# Designing a minibinder against a Bacillus DUF3908 family protein

The chemical problem at this site is that oily and polar groups lie side by side. The target, a DUF3908 family protein from Bacillus, presents helices and loops in which tryptophan, methionine and leucine mingle with amides, hydroxyls and charges of both signs. A binder has to cover the nonpolar surface while replacing the hydrogen bonds that the polar groups would otherwise make with water. All structures and outcomes here are computed, not measured, so the predicted effects on binding may be mistaken.

Target sequence: MITTEIDKRFEEIKNMVWSLAGSKALIFRNMMTYAKVVVPLENVQQIYAKNLYNRDDEVLREFYYFTEDDIYIIKSDDTDIKVQVVKKPEVKDIQLTIIDGHEEKVRLNIEFSNGVKMELSSLNDSNENWINSYRNDIMSIYKRYA

Starting binder, 73 residues: DEERQYLLDLLKYLLKKVKEAKSKGDPEDLAKYKDIFSNLKKNYKEYVEDNGGVGDDELLELIKAIKSELASQ

Co-folded model of the target and the binder:
């Protein structure tokens, strides 16, 4: 059942986030907490945690919540949490990059007609233990919009 | 407190999932749970530091149980 696999992945992301130590963990936990208020979670079909394992302190931490019709983007820069909704997104450009011989290393770049840009990277957003799950997430998102 | 309860719930969850993954022979799931465990050990160290260096026997027993499960084939 599709619902069972989605529930497993949501549980994994929650447990990844809540297991982390330090200030980055607090940022992601706060974003998930606010998601309960601003995202129609019952309609969410996929979640993606951008930069969860990225070691660069300058990158934005972002959660993407995908529903049938809309994308909810929650961003944090240590002080503010910003919520952006892309209503009925229309794709202007979509590019999938797969490293030859390394199918787990994928990058997805999407530009929506309203100017919103999304960059997802299994290598940058995850680590060696989660890279295959992230690759699967990215491929699923590619299929959603391609 | 809330921090202790989060650690307790997540350590109990992790012990269960490690046992399930071993039973199924699922090395990809085991790698995921090893990553979560590594993070939780760091969390426990911070918890002890925040608590004046005083550990918690229940949390520590769960950590030891998970270590044992991950070390065994």
């Amino acid at each position: 059942m599709i619902t069972t696999e989605i529930d497993k992945r949501f549980e994994e992301i929650k447990n990844m986030v809540w297991s982390l130590a330090g200030s980055k963990a607090l940022i992601f936990r706060n974003m998930m907490t606010y998601a309960k208020v601003v995202v129609p979670l019952e309609n969410v079909q996929q979640i993606y945690a951008k930069n969860l394992y990225n070691r660069d302190d300058e990158v934005l931490r972002e959660f993407y919540y995908f529903t049938e019709d809309d994308i909810y983007i929650i961003k944090s820069d240590d002080t503010d949490i910003k919520v952006q909704v892309v209503k009925k997104p229309e794709v202007k450009d979509i590019q999938l990059t797969i490293i030859d011989g390394h199918e787990e290393k994928v990058r997805l770049n999407i530009e929506f007609s309203n100017g919103v840009k999304m960059e997802l990277s299994s290598l940058n957003d995850s680590n060696e233990n989660w890279i295959n799950s992230y690759r699967n997430d990215i491929m699923s998102i590619y299929k959603r919009y391609a | 407190d809330e921090e202790r309860q989060y650690l307790l719930d997540l350590l109990k969850y992790l012990l269960k999932k490690v046992k399930e993954a071993k039973s199924k022979g699922d090395p990809e799931d085991l790698a995921k749970y090893k990553d979560i465990f590594s993070n939780l050990k760091k969390n426990y160290k911070e918890y002890v530091e925040d608590n004046g260096g005083v550990g918690d026997d229940e949390l520590l027993e769960l950590i030891k149980a998970i270590k044992s499960e991950l070390a065994s084939q």

The binder uses two helices. From the first, Tyr6, Leu10 and Tyr13 lie along the target's helical stretch from Glu11 to Ser19. From the second, Lys32, Asp35 and Ile36 gather around the target's Trp130, while Asn39, Leu40 and Asn43 meet its Ser19 and the adjoining loop. A script chooses the changes, and each mutant is built on the best design so far and compared with it.

1. The N39L mutant is predicted to engage the target less strongly than the starting design. The binder's Asn39 hydrogen-bonds to the target's Ser19 and rests against Ser19 and Leu20. With leucine, no reliable bound structure emerges. Leucine gives up the hydrogen bond while keeping the bulk, and may fit poorly here. The change is dropped.

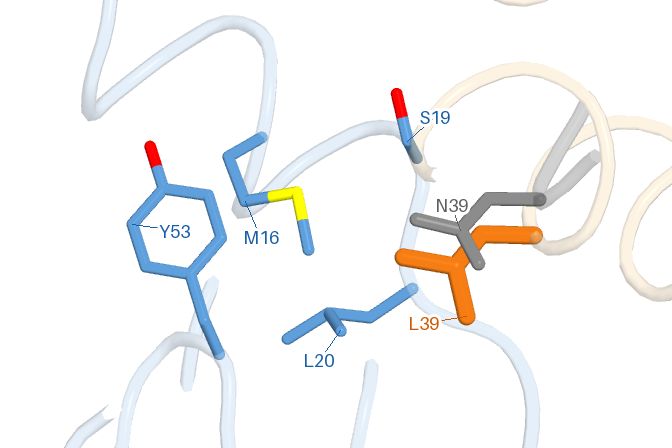
N39L beside the target's Met16, Ser19, Leu20 and Tyr53, with the old side chain gray, the new one orange and target residues blue. Dashes in these pictures mark polar contacts in a single prediction; the description keeps to bonds found in a majority of the models.

2. For A31Y+K32N, we would expect much weaker binding. The binder's Ala31 only grazes the target's Asn129, but Lys32 forms a salt bridge with Glu12, lies against Trp130 and hydrogen-bonds to Ser133. The mutant cannot be placed with confidence. Asparagine lacks lysine's reach and charge, though the bulky new tyrosine could also be responsible. Neither change is kept.

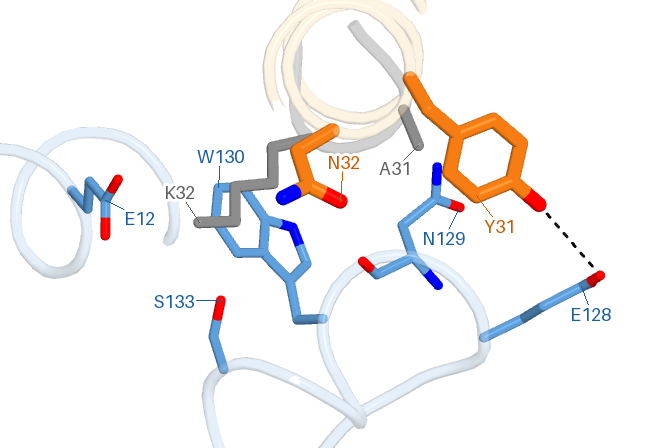
A31Y+K32N near the target's Glu12, Asn129, Trp130 and Ser133.

3. With Y13F+E46R, predicted affinity decreases. The binder's Phe13 still lies against the target's Glu11 and Asn15 but loses the tyrosine's hydrogen bond to Asn15. Arg46 settles on the target's Gly22, which Glu46 hardly reached, and the binder's Asp29 loses its salt bridge to the target's Lys8. The lost polar contacts may explain the decline, but we cannot divide it between the changes. The starting design stays.

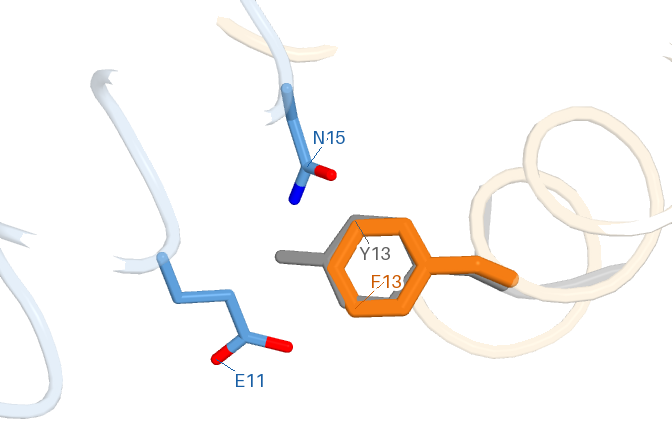
Y13F beside the target's Glu11 and Asn15.

4. On making Y6R+Y13W, computed binding goes up. The binder's Tyr6 simply rested on the target's Trp18; Arg6 does so too, adds a hydrogen bond to its backbone and lies against Arg29, despite their like charges. Trp13 gives up the hydrogen bond to the target's Asn15 but spreads across Glu11, Glu12 and Asn15. Broader coverage plausibly outweighs the costs, which include the binder's Asn43 losing contact with the target's Leu20 backbone and Ala21. Both changes are carried forward.

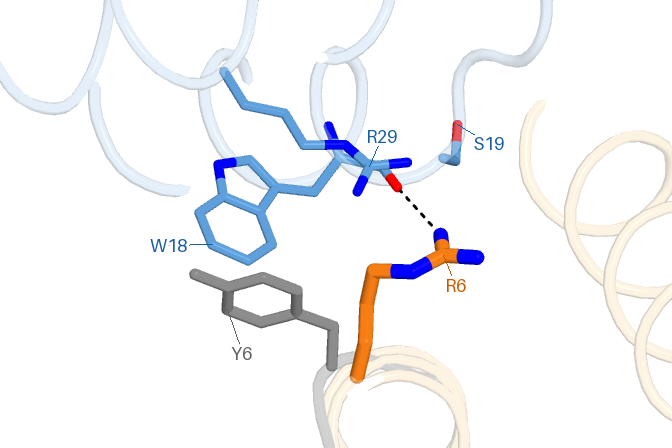
Y6R beside the target's Trp18, Ser19 and Arg29.

5. Consider R6E+D35Y, which is predicted to hurt binding badly. The binder's Glu6 still touches and hydrogen-bonds to the target's Trp18 but no longer lies against Arg29. In the best design so far, Asp35 pairs with the target's Arg55 and hydrogen-bonds to Asn127; Tyr35 trades these bonds for packing against Met16, Arg55 and Trp130. I suspect that an aromatic ring is a poor substitute for a carboxylate here, although Glu6 may contribute. Both are discarded.

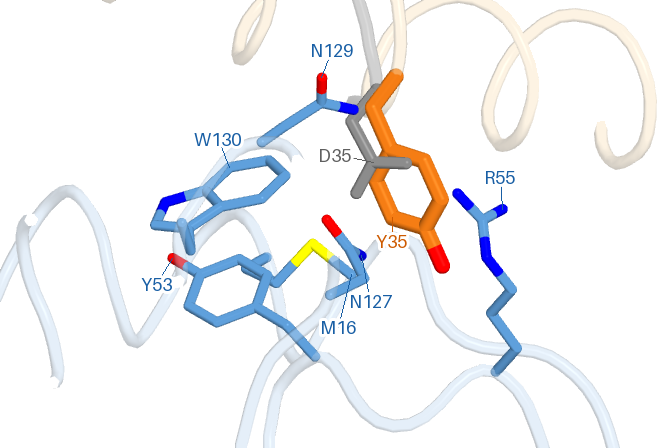
D35Y among the target's Met16, Arg55, Asn127, Asn129 and Trp130.

6. The I36Y mutant is predicted to engage the target far more strongly than the best design so far. The binder's Ile36 scarcely reaches the target's Met16 and Trp130. Tyr36 fits against both, as well as Asn15 and Tyr53, and hydrogen-bonds to Tyr53 and the Glu12 backbone. The gain belongs to this change alone, probably because the ring fills a vacant space while the hydroxyl finds polar partners. Tyr36 is carried forward.

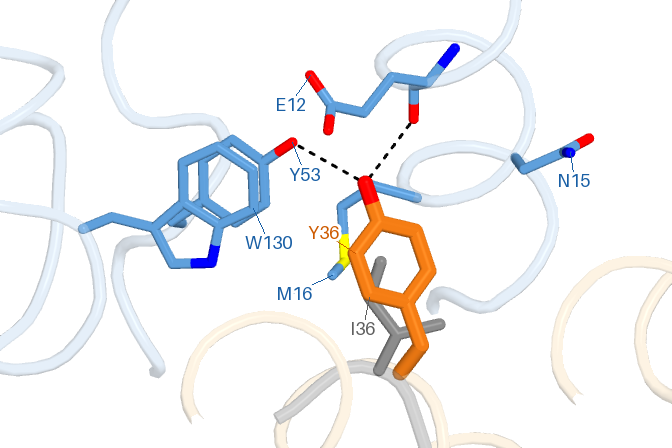
I36Y among the target's Glu12, Asn15, Met16, Tyr53 and Trp130.

7. For N39A+N43S, we would expect stronger binding. The binder's Ala39 gives up the hydrogen bond to the target's Ser19 but nestles against Ser19 and Leu20, while Ser43 preserves Asn43's bond to the Ser19 backbone. Further along, the binder's Lys42 gains a salt bridge to the target's Asp57, and Glu46 meets Ala21 and hydrogen-bonds to the Gly22 backbone, though Trp13 leaves the target's Glu11. Smaller side chains seem to let this end of the helix settle closer. Both changes are carried forward.

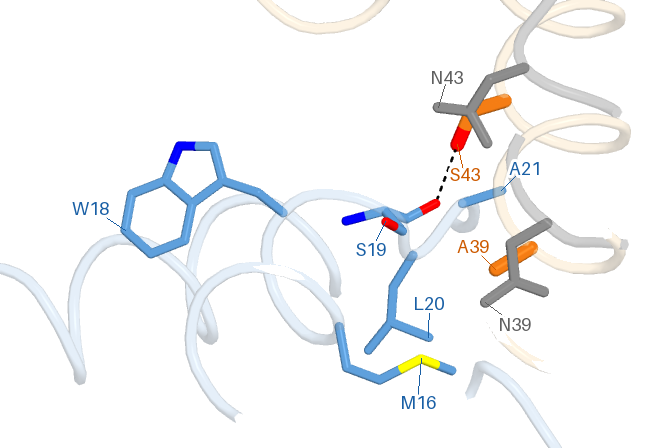
N39A+N43S beside the target's Ser19, Leu20 and Ala21.

8. With A31K+Y36L, predicted affinity falls sharply. The binder's Lys31 still touches the target's Asn129, but the backbone hydrogen bond made by Ala31 is gone. Leu36 reaches only Asn15 and Met16, losing the tyrosine's hydrogen bonds and its packing on Tyr53 and Trp130. The binder's Lys32 also lets go of the target's Ser133. Emptying the tyrosine's space is a likely cause, though not an isolated one. Neither change is kept.

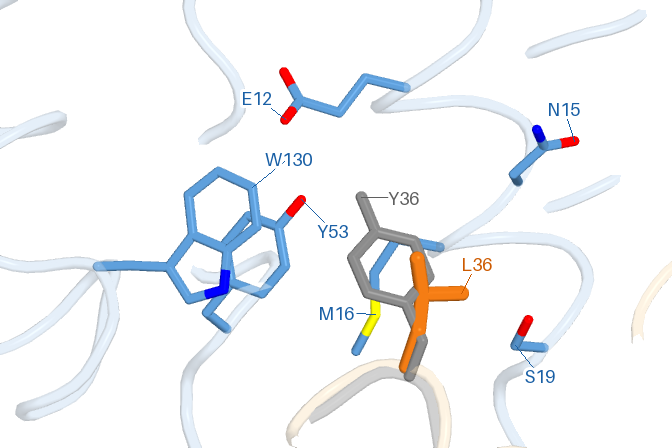
Y36L among the target's Glu12, Asn15, Met16, Tyr53 and Trp130.

9. On making D35L+L40V, computed binding goes far down. The binder's Asp35 by now pairs with the target's Arg55 and hydrogen-bonds to Asn127, Asn129 and Trp130, while Leu40 rests on Ser19. The mutant yields no dependable complex. Leucine at 35 can make none of those side-chain bonds, and valine at 40 is shorter and less comfortable in a helix, so either could matter. Both are rejected.

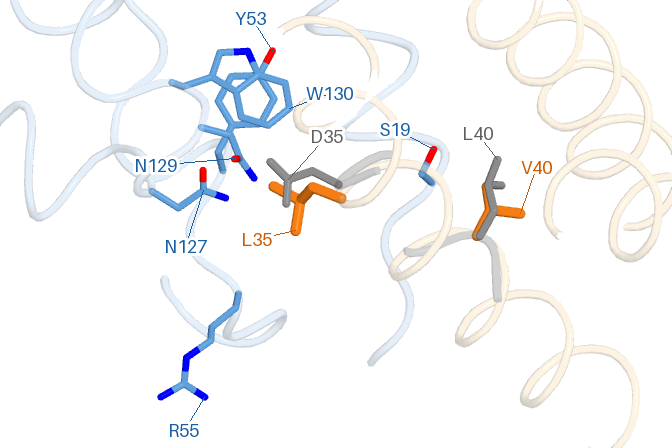
D35L+L40V with the target's Ser19, Arg55, Asn127, Asn129 and Trp130.

10. Consider W13N+D35Q, which is predicted to weaken binding greatly. Again there is no trustworthy structure to inspect. Asparagine at binder position 13 removes the broad ring lying on the target's Asn15. Glutamine at 35 can hydrogen-bond but cannot form a salt bridge with the target's Arg55, which hints that polarity alone is insufficient, though the lost ring clouds that reading. Neither is kept.

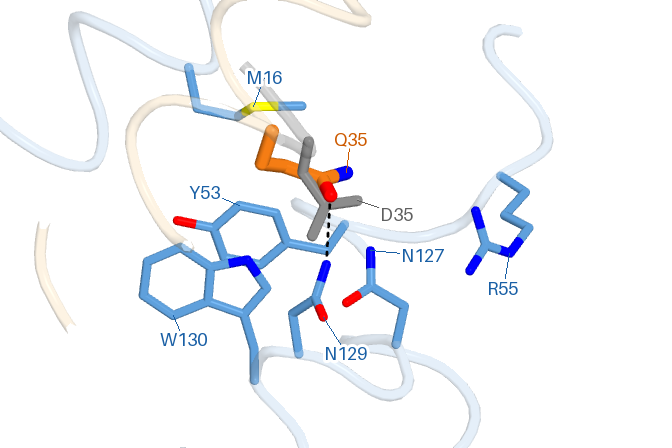
D35Q beside the target's Arg55, Asn127, Asn129 and Trp130.

11. The E3D+L40H mutant is predicted to engage the target much less strongly than the best design so far. The binder's Glu3 forms a salt bridge with the target's Arg29, which the shorter Asp3 does not sustain. His40 touches Ser19 as leucine did, but the binder's Ala39 loses the target's Leu20, and Glu46 loses Ala21 and Gly22. The histidine may be prying this end of the helix away. Both changes are dropped.

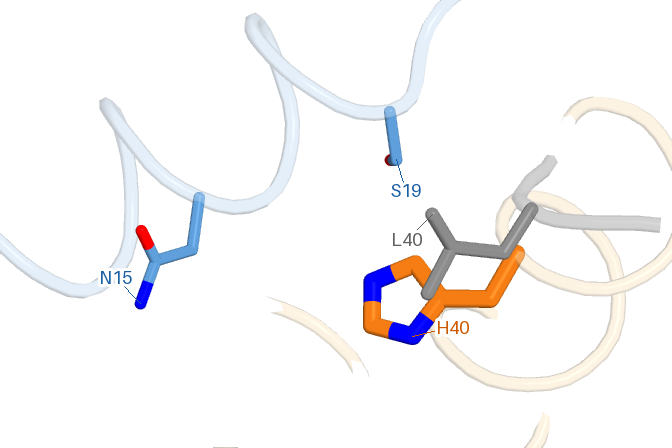
L40H beside the target's Asn15 and Ser19.

12. For G25K+Y36W, we would expect weaker binding. Binder position 25 sits in a loop and makes no lasting target contact as either residue. Trp36 covers the target's Glu12, Asn15, Met16 and Trp130 and hydrogen-bonds to Ser19, but loses Tyr53 and the bond to the Glu12 backbone. The binder's Ala31 and Asp35 lose their hydrogen bonds to the target's Asn129, and Trp13 leaves Asn15, though Lys42 gains Ala21. The larger ring may displace its neighbors, and replacing a loop glycine could add strain. Neither is kept.

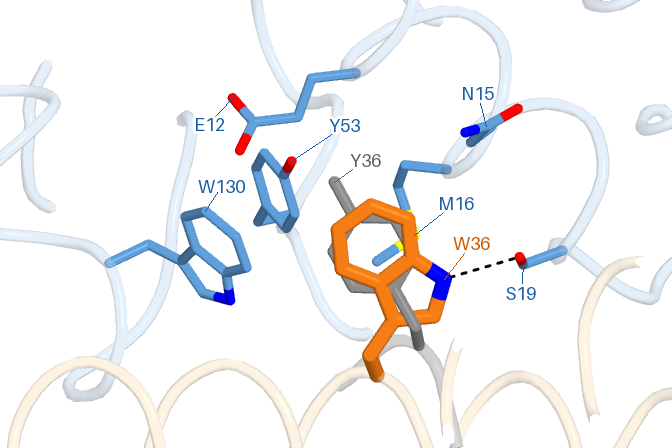
Y36W among the target's Glu12, Asn15, Met16, Ser19, Tyr53 and Trp130.

13. With A39H+K42Y, predicted affinity drops steeply. The binder's His39 touches the target's Met16 and Ser19 instead of Ser19 and Leu20, and Tyr42 finds nothing to replace the lysine's salt bridge to Asp57. The binder's Ser43 loses its bond to the target's Ser19 backbone, and even the distant Glu3 and Arg6 part from Arg29. Crowding at 39 may shift the whole binder, compounding the lost charge pair. Both are discarded.

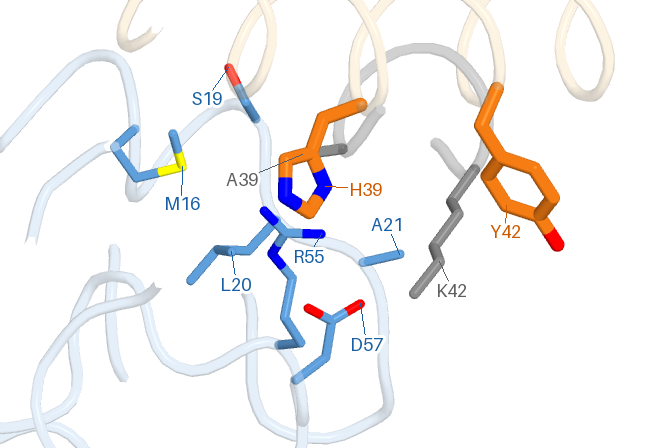
A39H+K42Y near the target's Met16, Ser19, Leu20 and Asp57.

14. On making L10S+K32Y, computed binding goes down a long way. The binder's Leu10 lies on the target's Asn15 and Trp18, and Lys32 lies on Trp130 while bonding to Ser133. No convincing placement is found for the mutant. Serine removes nonpolar surface from the first helix, and tyrosine puts a rigid ring in place of a flexible chain on the second; we cannot tell which costs more. Neither is kept.

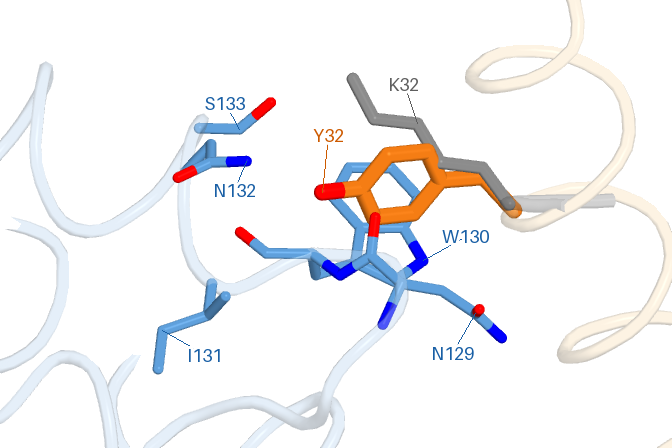
K32Y, with the mutant laid onto the earlier design's pose, near the target's Asn129, Trp130 and Ser133.

15. Consider E3Q+K32L, which is predicted to hurt binding. The binder's neutral Gln3 loses the target's Arg29. Leu32 lies against Asn129 and Trp130 but cannot hydrogen-bond to Ser133. The binder's Ser43 gains a bond to the target's Ala21 backbone, while Ala31 and Ala39 lose packing on Asn129 and Leu20, respectively. Leucine seems to mimic lysine's hydrocarbon stem, leaving the lost polar contacts at 3 and 32 as the likely cost. Both are dropped.

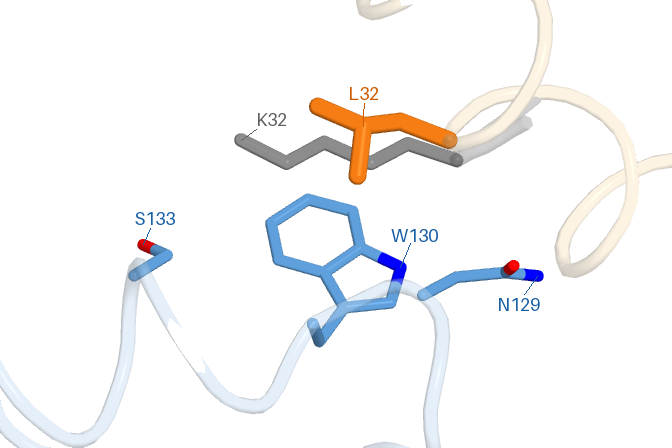
K32L beside the target's Asn129, Trp130 and Ser133.

16. The R6L+L10S mutant is predicted to engage the target far less strongly than the best design so far. The binder's Leu6 keeps contact with the target's Trp18 and Arg29 but loses the bond to the Trp18 backbone. Ser10 only brushes Asn15, Trp18 and Ser19, and the binder's Ala39 leaves the target's Leu20. Both mutants containing Ser10 fare badly, suggesting that leucine's bulk matters, though neither tests it alone. The changes are rejected.

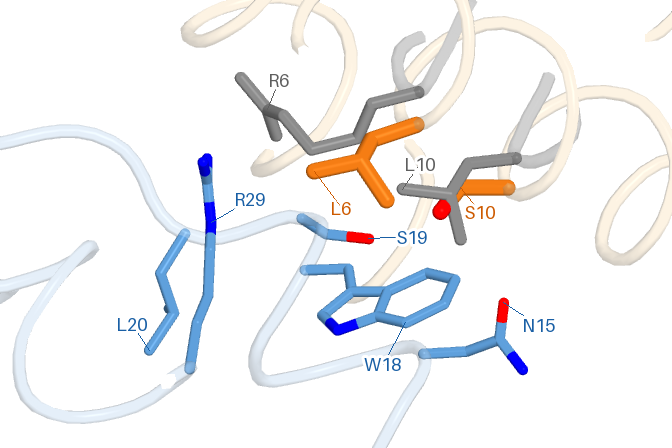
R6L+L10S beside the target's Asn15, Trp18, Ser19 and Arg29.

17. For Y36V+A39T, we would expect weaker binding. Of the tyrosine's target partners, the binder's Val36 retains only Met16. Thr39 keeps Ser19 and Leu20 and adds Met16, while the binder's Ala31 and Asp35 lose their hydrogen bonds to the target's Asn129. Losing the tyrosine probably drives the decline, but the contacts do not explain why it is milder than with A31K+Y36L. Neither change is kept.

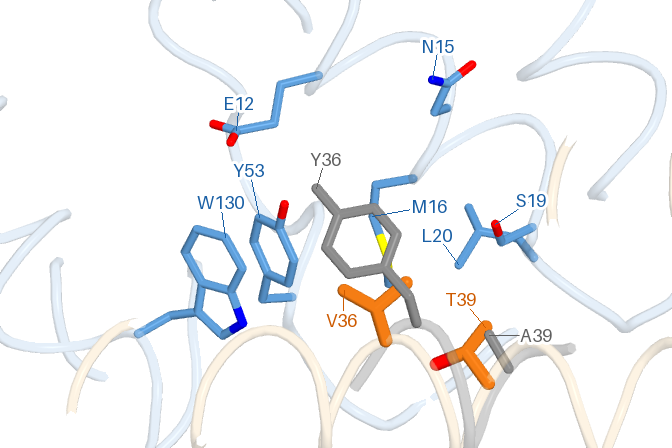
Y36V+A39T among the target's Met16, Ser19, Leu20, Tyr53 and Trp130.

18. With D35E, predicted affinity is about the same. The binder's Glu35 keeps the salt bridge to the target's Arg55 and the hydrogen bonds to Asn127 and Asn129. It packs against Trp130 instead of bonding to it, and the backbone of the binder's Lys32 picks up a bond to that residue. The longer side chain also approaches the target's like-charged Glu128. The carboxylate appears to matter more than its exact reach, and with no clear gain, Asp35 stays.

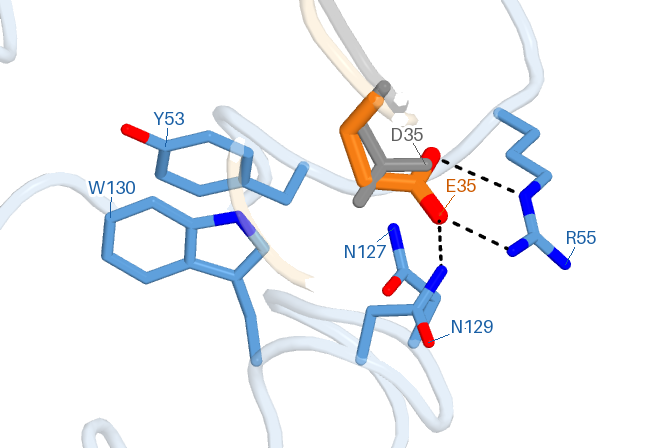
D35E beside the target's Arg55, Asn127, Asn129 and Trp130.

The best design overall is mutant 7, carrying Y6R+Y13W+I36Y+N39A+N43S. Its interface is modelled with confidence, and it is predicted to bind far better than the starting design.

Final sequence: DEERQRLLDLLKWLLKKVKEAKSKGDPEDLAKYKDYFSALKKSYKEYVEDNGGVGDDELLELIKAIKSELASQ

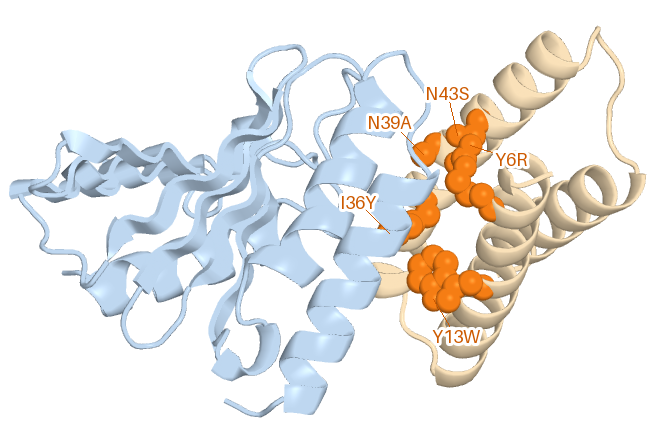
The whole final complex, with the target pale blue, the binder pale orange and the side chains that differ from the start as orange spheres.

What the predictions favor most clearly is tyrosine at binder position 36, with its ring against the target's Asn15, Met16, Tyr53 and Trp130 and hydrogen bonds to Tyr53 and the Glu12 backbone. Beside it, position 35 calls for a carboxylate, either aspartate or glutamate, facing the target's Arg55, Asn127 and Asn129. Lysine at 32 suits Trp130 and Ser133. Where the second helix passes the target's Ser19 and Leu20, the predictions favor small residues, alanine at 39 and serine at 43, together with Leu40. The binder's Lys42 and Glu46 then reach the target's Asp57 and Gly22 backbone.

Along the first helix, they favor substantial side chains at 6, 10 and 13, here arginine, leucine and tryptophan, covering the target's Trp18 and Asn15, with glutamate at 3 to reach Arg29. They argue against replacing Tyr36 with an aliphatic residue or tryptophan, neutralizing 35, crowding 31 or 39, shrinking 10 or 13, or giving up Leu40 or the charged ends of 3, 32 and 42. Most of these preferences come from paired changes, so they are less certain than the support for Tyr36, the tolerance of Glu35 and the warning against Leu39.